Mutating a minibinder against an Archease domain-containing protein

The target is an Archease domain-containing protein from Bacteria candidate phyla.

Target sequence: MGRYEFLEEVALADCAVDVEGNDLDDLFATAAAALADVMVDPATVPSTVERTIALTAPQLDLLLYDWLSELIYRKDRDREVFTRAEVRVSGAGPFELTARVHGGVLDPERTALRADAKAVTFHQFALTSTDGAWRARIVIDI

Starting binder sequence: MDEYLIRILRRLRRYRNEETLLYRFRFYIRHYGGDPEFWRLVAEFFSPEEIEAILAFYERFEQ

Predicted starting complex, target first:
């Protein structure tokens, strides 16, 4: 059961989120939920769209960066926000991600919009593990 | 598509942190790097020297 916390003091025009997961799959799923929560009230997004995503990367932190960047990209391209994901992360360099994502098309009359996530910023990005649990600091440009 | 890419490239041009720019560019190259129109647009915003550096960074992560 992953957790996340928004850090409202981190930067002007940025949103920082600390994410915790019991394993990599949980961490990546929790990070996706946090990203959606930055942009919308998740309770106002119906689960009417399901998509699949597959990614590869040579490093875990880059995989997480690309994962969140993909979700922002699909929001910008298709106006779809995914509030929930089932994620599988595998490999030992290169790493692979497969995911099933659930959400809906942004509807101005129904969706409670909070902010526009423009990008994930890698330079303040951190991904660490302790005793099998995973933590990440994610900075989102809003 | 051209309008979207122009907006992205304009934003990329404004990043002051080189590392951030290079990681963002890498993401878009993975999506658009096979499209000649993408590179035509990139050349309108970035010099040949800048593009060379971007590609060198990109190649470090493609294995």

All structures and binding changes here are computational predictions, and none has been confirmed by measurement.

1. Problem: Is R26L, in the binder's second helix, predicted to make it stickier to the target? Solution: No, about equally sticky. Neither version has a reliable placement on the target, so contacts cannot tell us what exchanging arginine for leucine does. The starting binder remains the parent, meaning the best design so far and the base for the next.

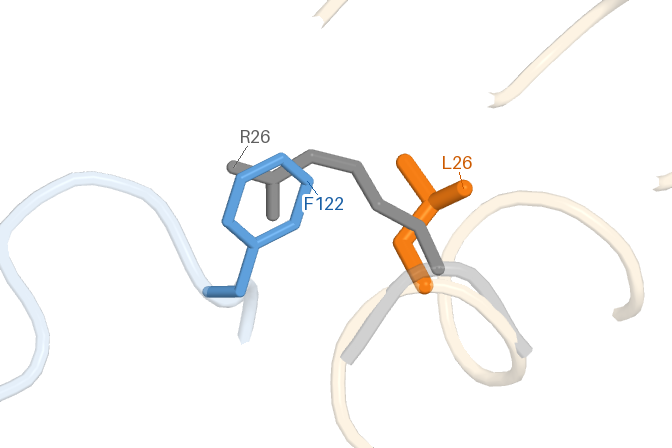
R26L near target F122, with the old binder overlaid on the new pose, the old side chain gray, the new one orange and target residues blue. Here and below, any dashes link polar atoms that lie close in one sampled model; a bond that most other predictions lack is treated as absent in the text.

2. Problem: True or false: relative to the parent, the loop mutation Y15Q is predicted to favor binding. Solution: True. The binder now adopts a credible pose, in which the smaller, polar glutamine just grazes target D141. So faint a contact does not explain the gain. Y15Q is carried forward.

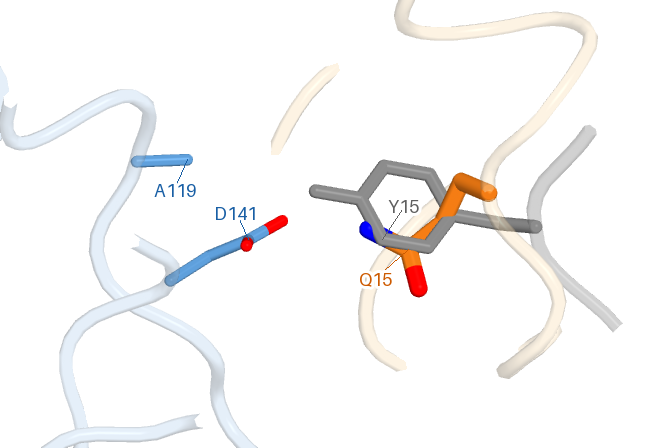
Y15Q with target A119 and D141.

3. Problem: What is the predicted net effect on binding of F61D, in helix 4? Solution: A net loss. The parent's F61 rests against target L62, whereas the aspartate variant has no dependable pose. A charged carboxylate is probably a poor partner for that hydrophobic leucine. F61 stays.

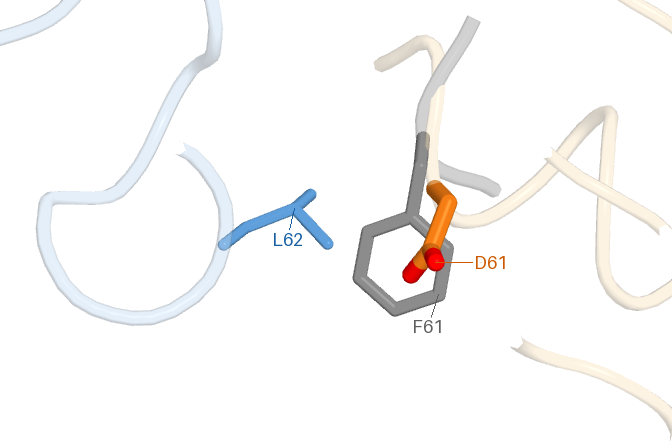
F61D overlaid on the parent's pose, beside target L62.

4. Problem: Is T20E, in helix 2, a predicted improvement over the parent for binding? Solution: Yes, an improvement. Threonine touches target T121 and hydrogen bonds to the backbone of F122. Glutamate preserves both interactions and also lies against F122, so its longer side chain seems to fit this target loop more fully. T20E joins the parent.

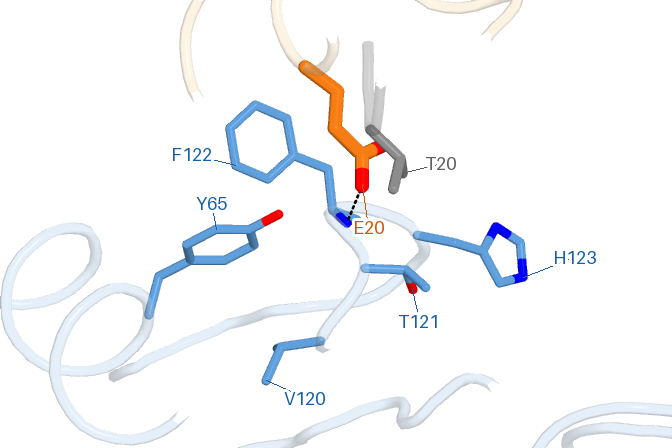
T20E with target Y65 and V120 through H123.

5. Problem: After R11Q+E20F+R26Q, does predicted binding go down? Solution: Yes, it goes down, and the binder sits differently. In helix 1, R11 touches target K118, but glutamine finds no lasting partner. Phenylalanine at 20 gives up the hydrogen bond to the target's F122 backbone and lies against S69, I72, Y73 and A119. Position 26 trades a salt bridge with target D66 for contact with F122. Lost polar anchors may be responsible, though no single mutation can be blamed. None is kept.

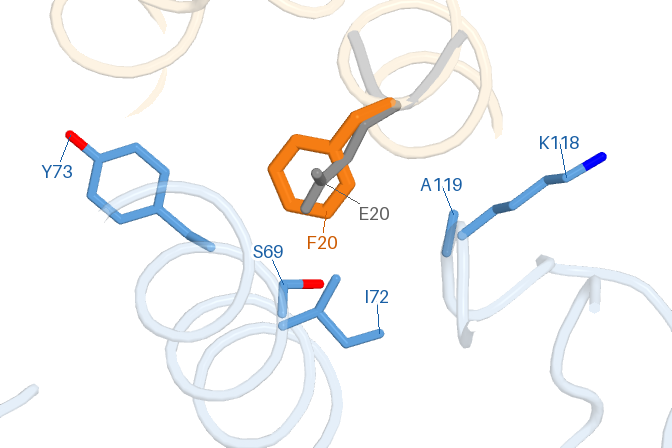
E20F with target S69, I72, Y73, K118 and A119, the old binder overlaid on the new pose.

6. Problem: Would F27P, in helix 2, be a stronger or a weaker candidate for binding? Solution: Stronger, the prediction suggests. Phenylalanine touches target S69, E70 and Y73, while proline retains only S69 and Y73. Elsewhere, binder R11 gains a salt bridge with target D76, the backbone of binder Y23 hydrogen bonds to target Y65, and binder R24 hydrogen bonds to target T121. Proline usually strains a helix, but here its compactness or a kink may let other residues seat better. F27P is adopted.

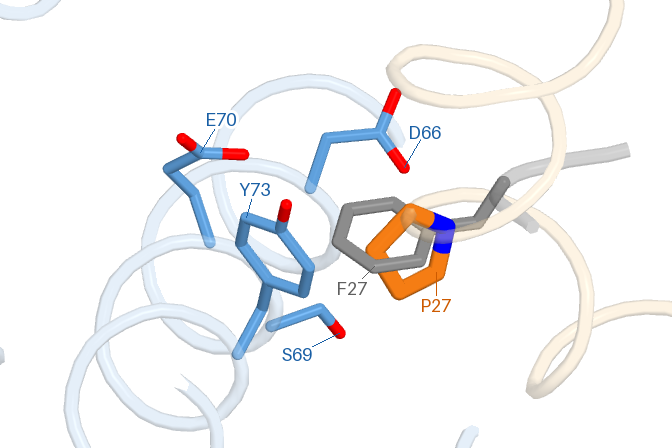
F27P with target D66, S69, E70 and Y73.

7. Problem: Is Y23I+P27Y+H31L predicted to make the binder stickier? Solution: No, far less sticky, and no trustworthy pose remains. All these sites are in helix 2. In the parent, Y23 nestles against target L62, Y65 and F122, with its backbone hydrogen bonded to Y65; P27 meets target S69 and Y73; and H31 lies against target E70 and Y73, hydrogen bonding to E70. Losing an aromatic ring, restoring bulk at 27 and removing a polar partner could each hurt, but their effects cannot be separated. The parent stands.

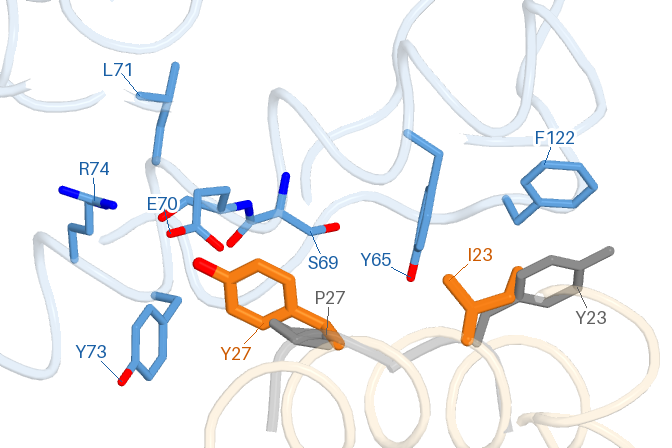
P27Y and Y23I overlaid on the parent's pose, with target Y65, S69, E70, Y73 and F122.

8. Problem: True or false: R26K is predicted to favor binding over the parent. Solution: False; it is expected to disfavor binding heavily. R26 leans on target L62 and forms a salt bridge with D66, while the lysine variant cannot be placed reliably. Positive charge alone seems insufficient, perhaps because lysine lacks arginine's reach and broad, flat hydrogen-bonding tip. R26 stays.

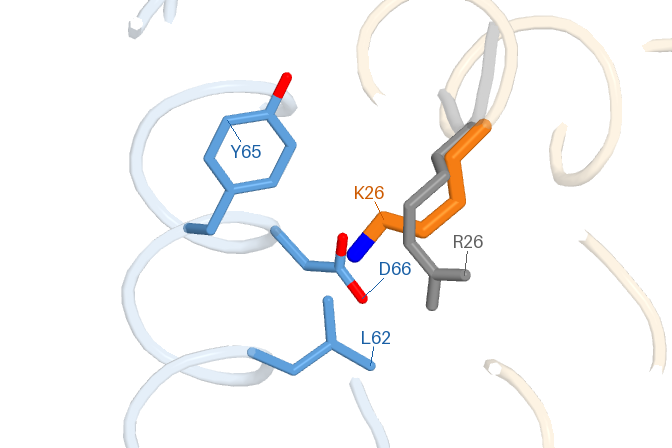
R26K overlaid on the parent's pose, with target L62, Y65 and D66.

9. Problem: What net effect on binding is predicted for Y32F, in helix 2? Solution: Essentially none. Tyrosine both touches target Y73 and hydrogen bonds to it. Phenylalanine keeps the ring contact without the bond, suggesting that the hydroxyl is dispensable while the ring remains. The parent is unchanged.

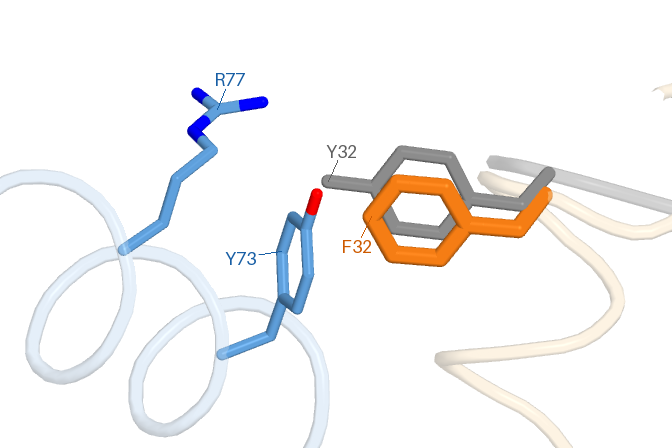
Y32F with target Y73 and R77.

10. Problem: Is F61T a predicted improvement over the parent for binding? Solution: No, it is a large step backward. F61 now covers target P58 and L62, and with threonine the binder has no convincing pose. As with aspartate, a small polar side chain probably cannot serve this hydrophobic patch. The mutation is dropped.

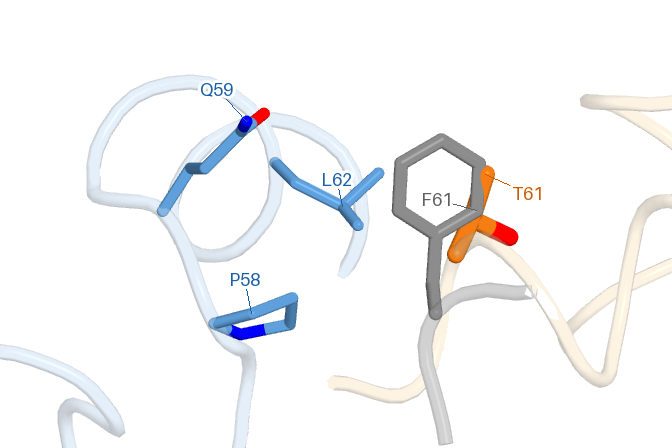
F61T overlaid on the parent's pose, with target P58, Q59 and L62.

11. Problem: Does predicted binding go down after Y28R, in helix 2? Solution: Yes, sharply. Tyrosine rests on target Y73, whereas arginine hydrogen bonds to the backbone of target K118. Binder R11 switches its salt bridge from target D76 to D141, binder Y23 loses its packing against target Y65, and binder R24 leaves target A119. New contacts from binder Y4 to target D76 and binder P27 to target Y65 apparently do not compensate. The ring on Y73 may help hold the helix in register, and Y28 stays.

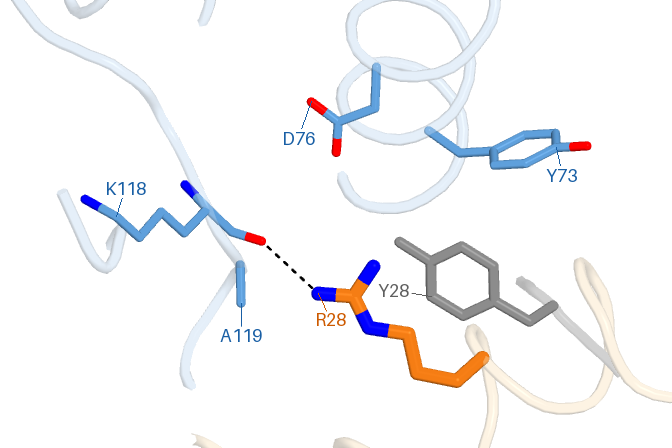
Y28R with target Y73, D76, K118 and A119.

12. Problem: Would R24M, in helix 2, be a stronger or a weaker candidate for binding? Solution: Much weaker, by the prediction. Arginine touches target A119, hydrogen bonds to T121 and forms a salt bridge with D141. Methionine is long but uncharged, and cannot replace those polar interactions. The binder shifts to another pose, where this residue's backbone hydrogen bonds to target Y65. R24 looks like an anchor and is retained.

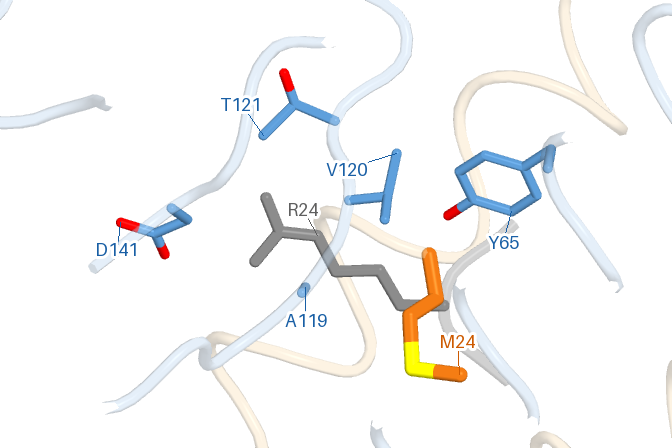
R24M with target Y65, A119, V120, T121 and D141.

13. Problem: Is Y32Q predicted to make the binder stickier? Solution: Yes, stickier. Glutamine keeps the hydrogen bond to target Y73 without tyrosine's ring contact, and binder R11 gains a salt bridge with target D116. Read alongside Y32F, this suggests that either kind of contact with Y73 will do, and the gain may arise indirectly. Y32Q enters the parent.

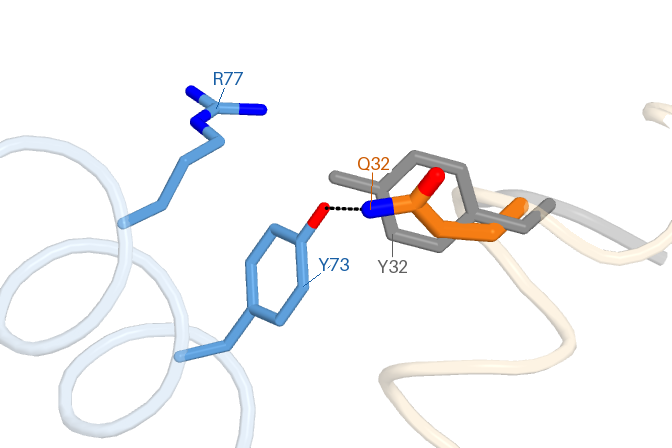
Y32Q with target Y73 and R77.

14. Problem: True or false: Q63Y, at the binder's C-terminal tail, is predicted to favor binding. Solution: False; binding is expected to be about the same. Both side chains touch target T56, A57, P58 and P94. Tyrosine adds hydrogen bonds to the backbone of T56 and A57, but binder R11 loses its salt bridge with target D116. These changes may offset each other, or a mobile tail may contribute little. Q63 stays.

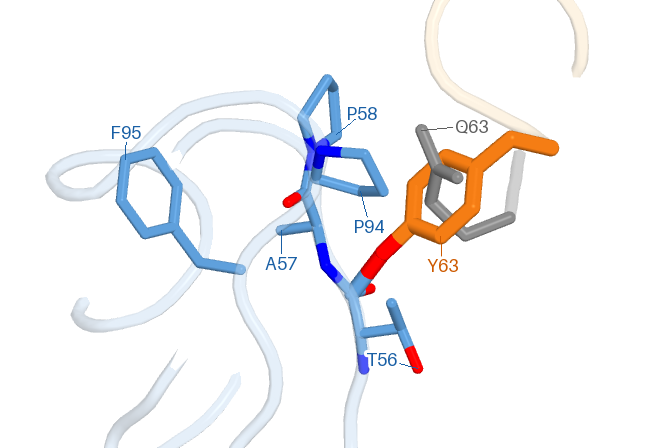
Q63Y with target T56, A57, P58, P94 and F95.

15. Problem: What is the predicted net effect on binding of R26Q alone? Solution: A large net loss. The parent's arginine touches target L62 and pairs with D66, but the glutamine variant finds no reliable pose. A shorter, neutral amide cannot form that salt bridge, which probably matters. The parent keeps R26.

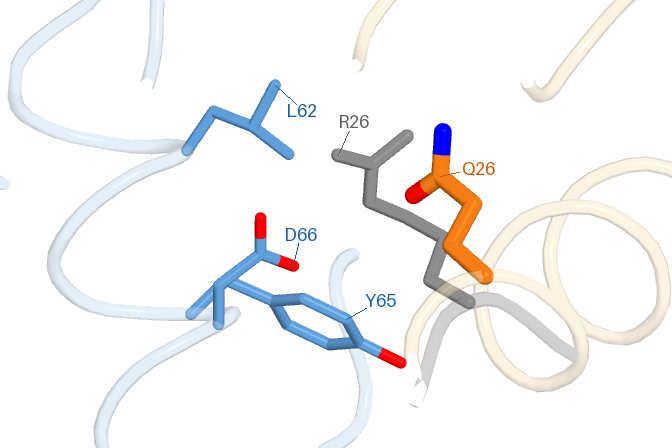
R26Q overlaid on the parent's pose, with target L62, Y65 and D66.

16. Problem: Is Y4F+Q32F+F61L a predicted improvement over the parent for binding? Solution: Yes, an improvement. In helix 1, F4 keeps tyrosine's contacts with target D76 and R77 and adds Y73. F32 replaces the hydrogen bond to target Y73 with ring contact, and L61 holds on to target L62 but releases P58. Binder R26 now also touches target Y65. On the other hand, binder R11 loses its salt bridge with target D116, binder P27 leaves target Y73, and binder E62 approaches the like-charged target D66. Hydrophobic cover around Y73 may explain the gain, but no mutation can be credited alone. All are carried forward.

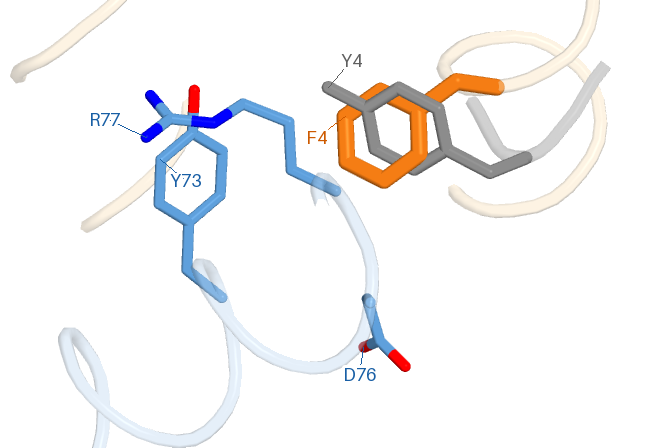
Y4F with target Y73, D76 and R77.

17. Problem: With this parent, does predicted binding go down after R26K? Solution: Yes, steeply. R26 lies along target L62 and Y65 while pairing with D66, and lysine again leaves the pose unresolved. This supports the inference that arginine's shape matters as well as its charge. The mutation is discarded.

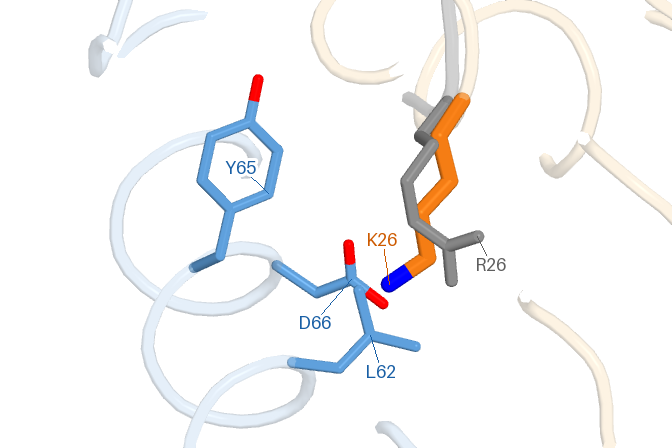
R26K overlaid on the parent's pose, beside target L62, Y65 and D66.

18. Problem: Would R26L now be a stronger or a weaker candidate for binding? Solution: Far weaker, the model indicates, with no dependable pose. Leucine might suit target L62 and Y65, but it cannot reproduce arginine's salt bridge with D66. The same mutation is neutral in design 1, probably because the starting binder has no settled interface to lose. R26 stays.

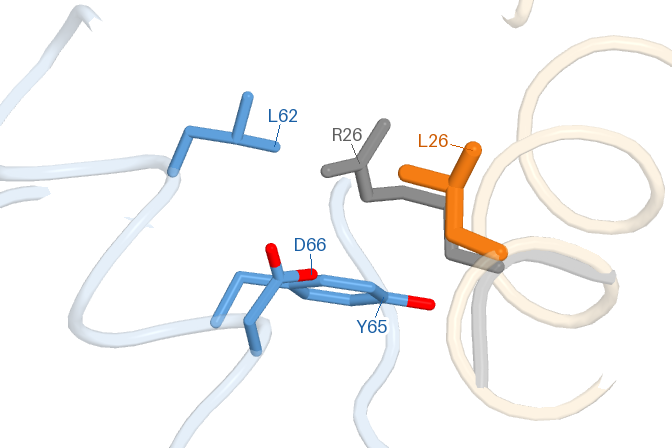
R26L overlaid on the parent's pose, with target L62, Y65 and D66.

19. Problem: Is A43N, in helix 3, predicted to make the binder stickier? Solution: No, about equally sticky. Neither alanine nor asparagine makes lasting contact with the target, which plausibly explains the indifference. Binder R11 gains a hydrogen bond to the backbone of target K118, without evident benefit. A43N is not kept.

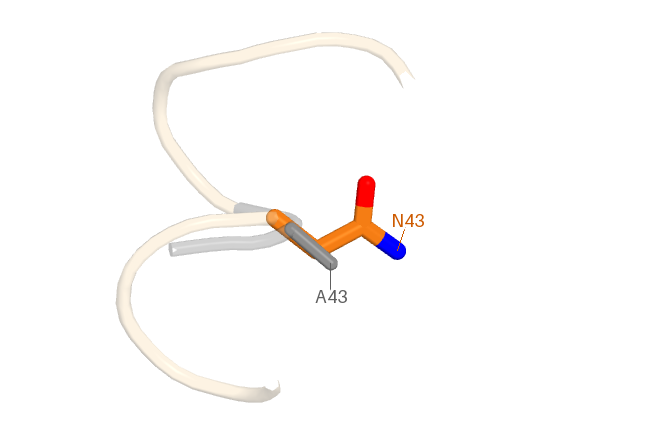
A43N, with no target residue close enough to be drawn.

The best overall is design 16, which differs from the start by Y4F+Y15Q+T20E+F27P+Y32F+F61L. It has a confidently modelled interface and is predicted to bind far better than the starting binder.

Final binder sequence: MDEFLIRILRRLRRQRNEEELLYRFRPYIRHFGGDPEFWRLVAEFFSPEEIEAILAFYERLEQ

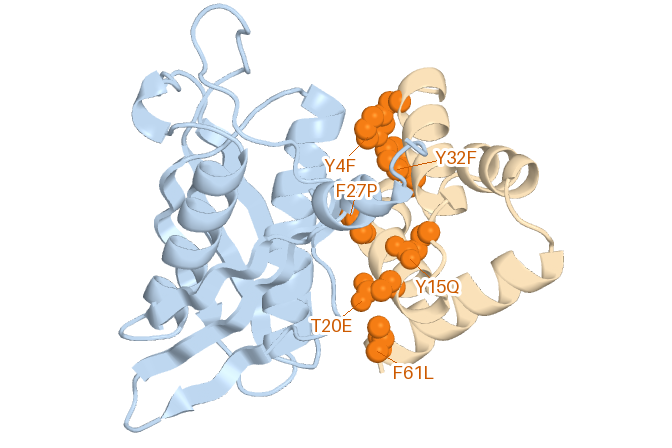
The final complex, with the target pale blue, the binder pale orange and side chains that differ from the start shown as orange spheres.

For this target, the predictions favor an interface carried mainly by binder helix 2, with arginines facing acidic residues. Binder R26 pairs with target D66 while lying along L62 and Y65, and binder R24 engages target D141 and T121. Binder R30 also pairs with target D66 and E70, and binder R11 with target D76, although neither is tested alone. Glutamate at binder position 20 suits the backbone of target F122 and H123.

Around target Y73, the predictions favor aromatic side chains, especially binder Y28, accompanied by F4, H31 and F32, though glutamine also serves at 32. Binder Y23 covers target Y65 and F122. Position 27 does better with compact proline than with phenylalanine, position 61 needs a hydrophobic side chain such as phenylalanine or leucine against target L62, and loop position 15 prefers glutamine to tyrosine for reasons the contacts leave unclear.

The predictions argue against lysine, glutamine or leucine at 26 once the pose is established, methionine at 24, arginine at 28, and small polar or acidic residues at 61. The mutations tried at 43 and 63 bring no computed benefit, so extra hydrogen bonds alone are a poor guide to a better design.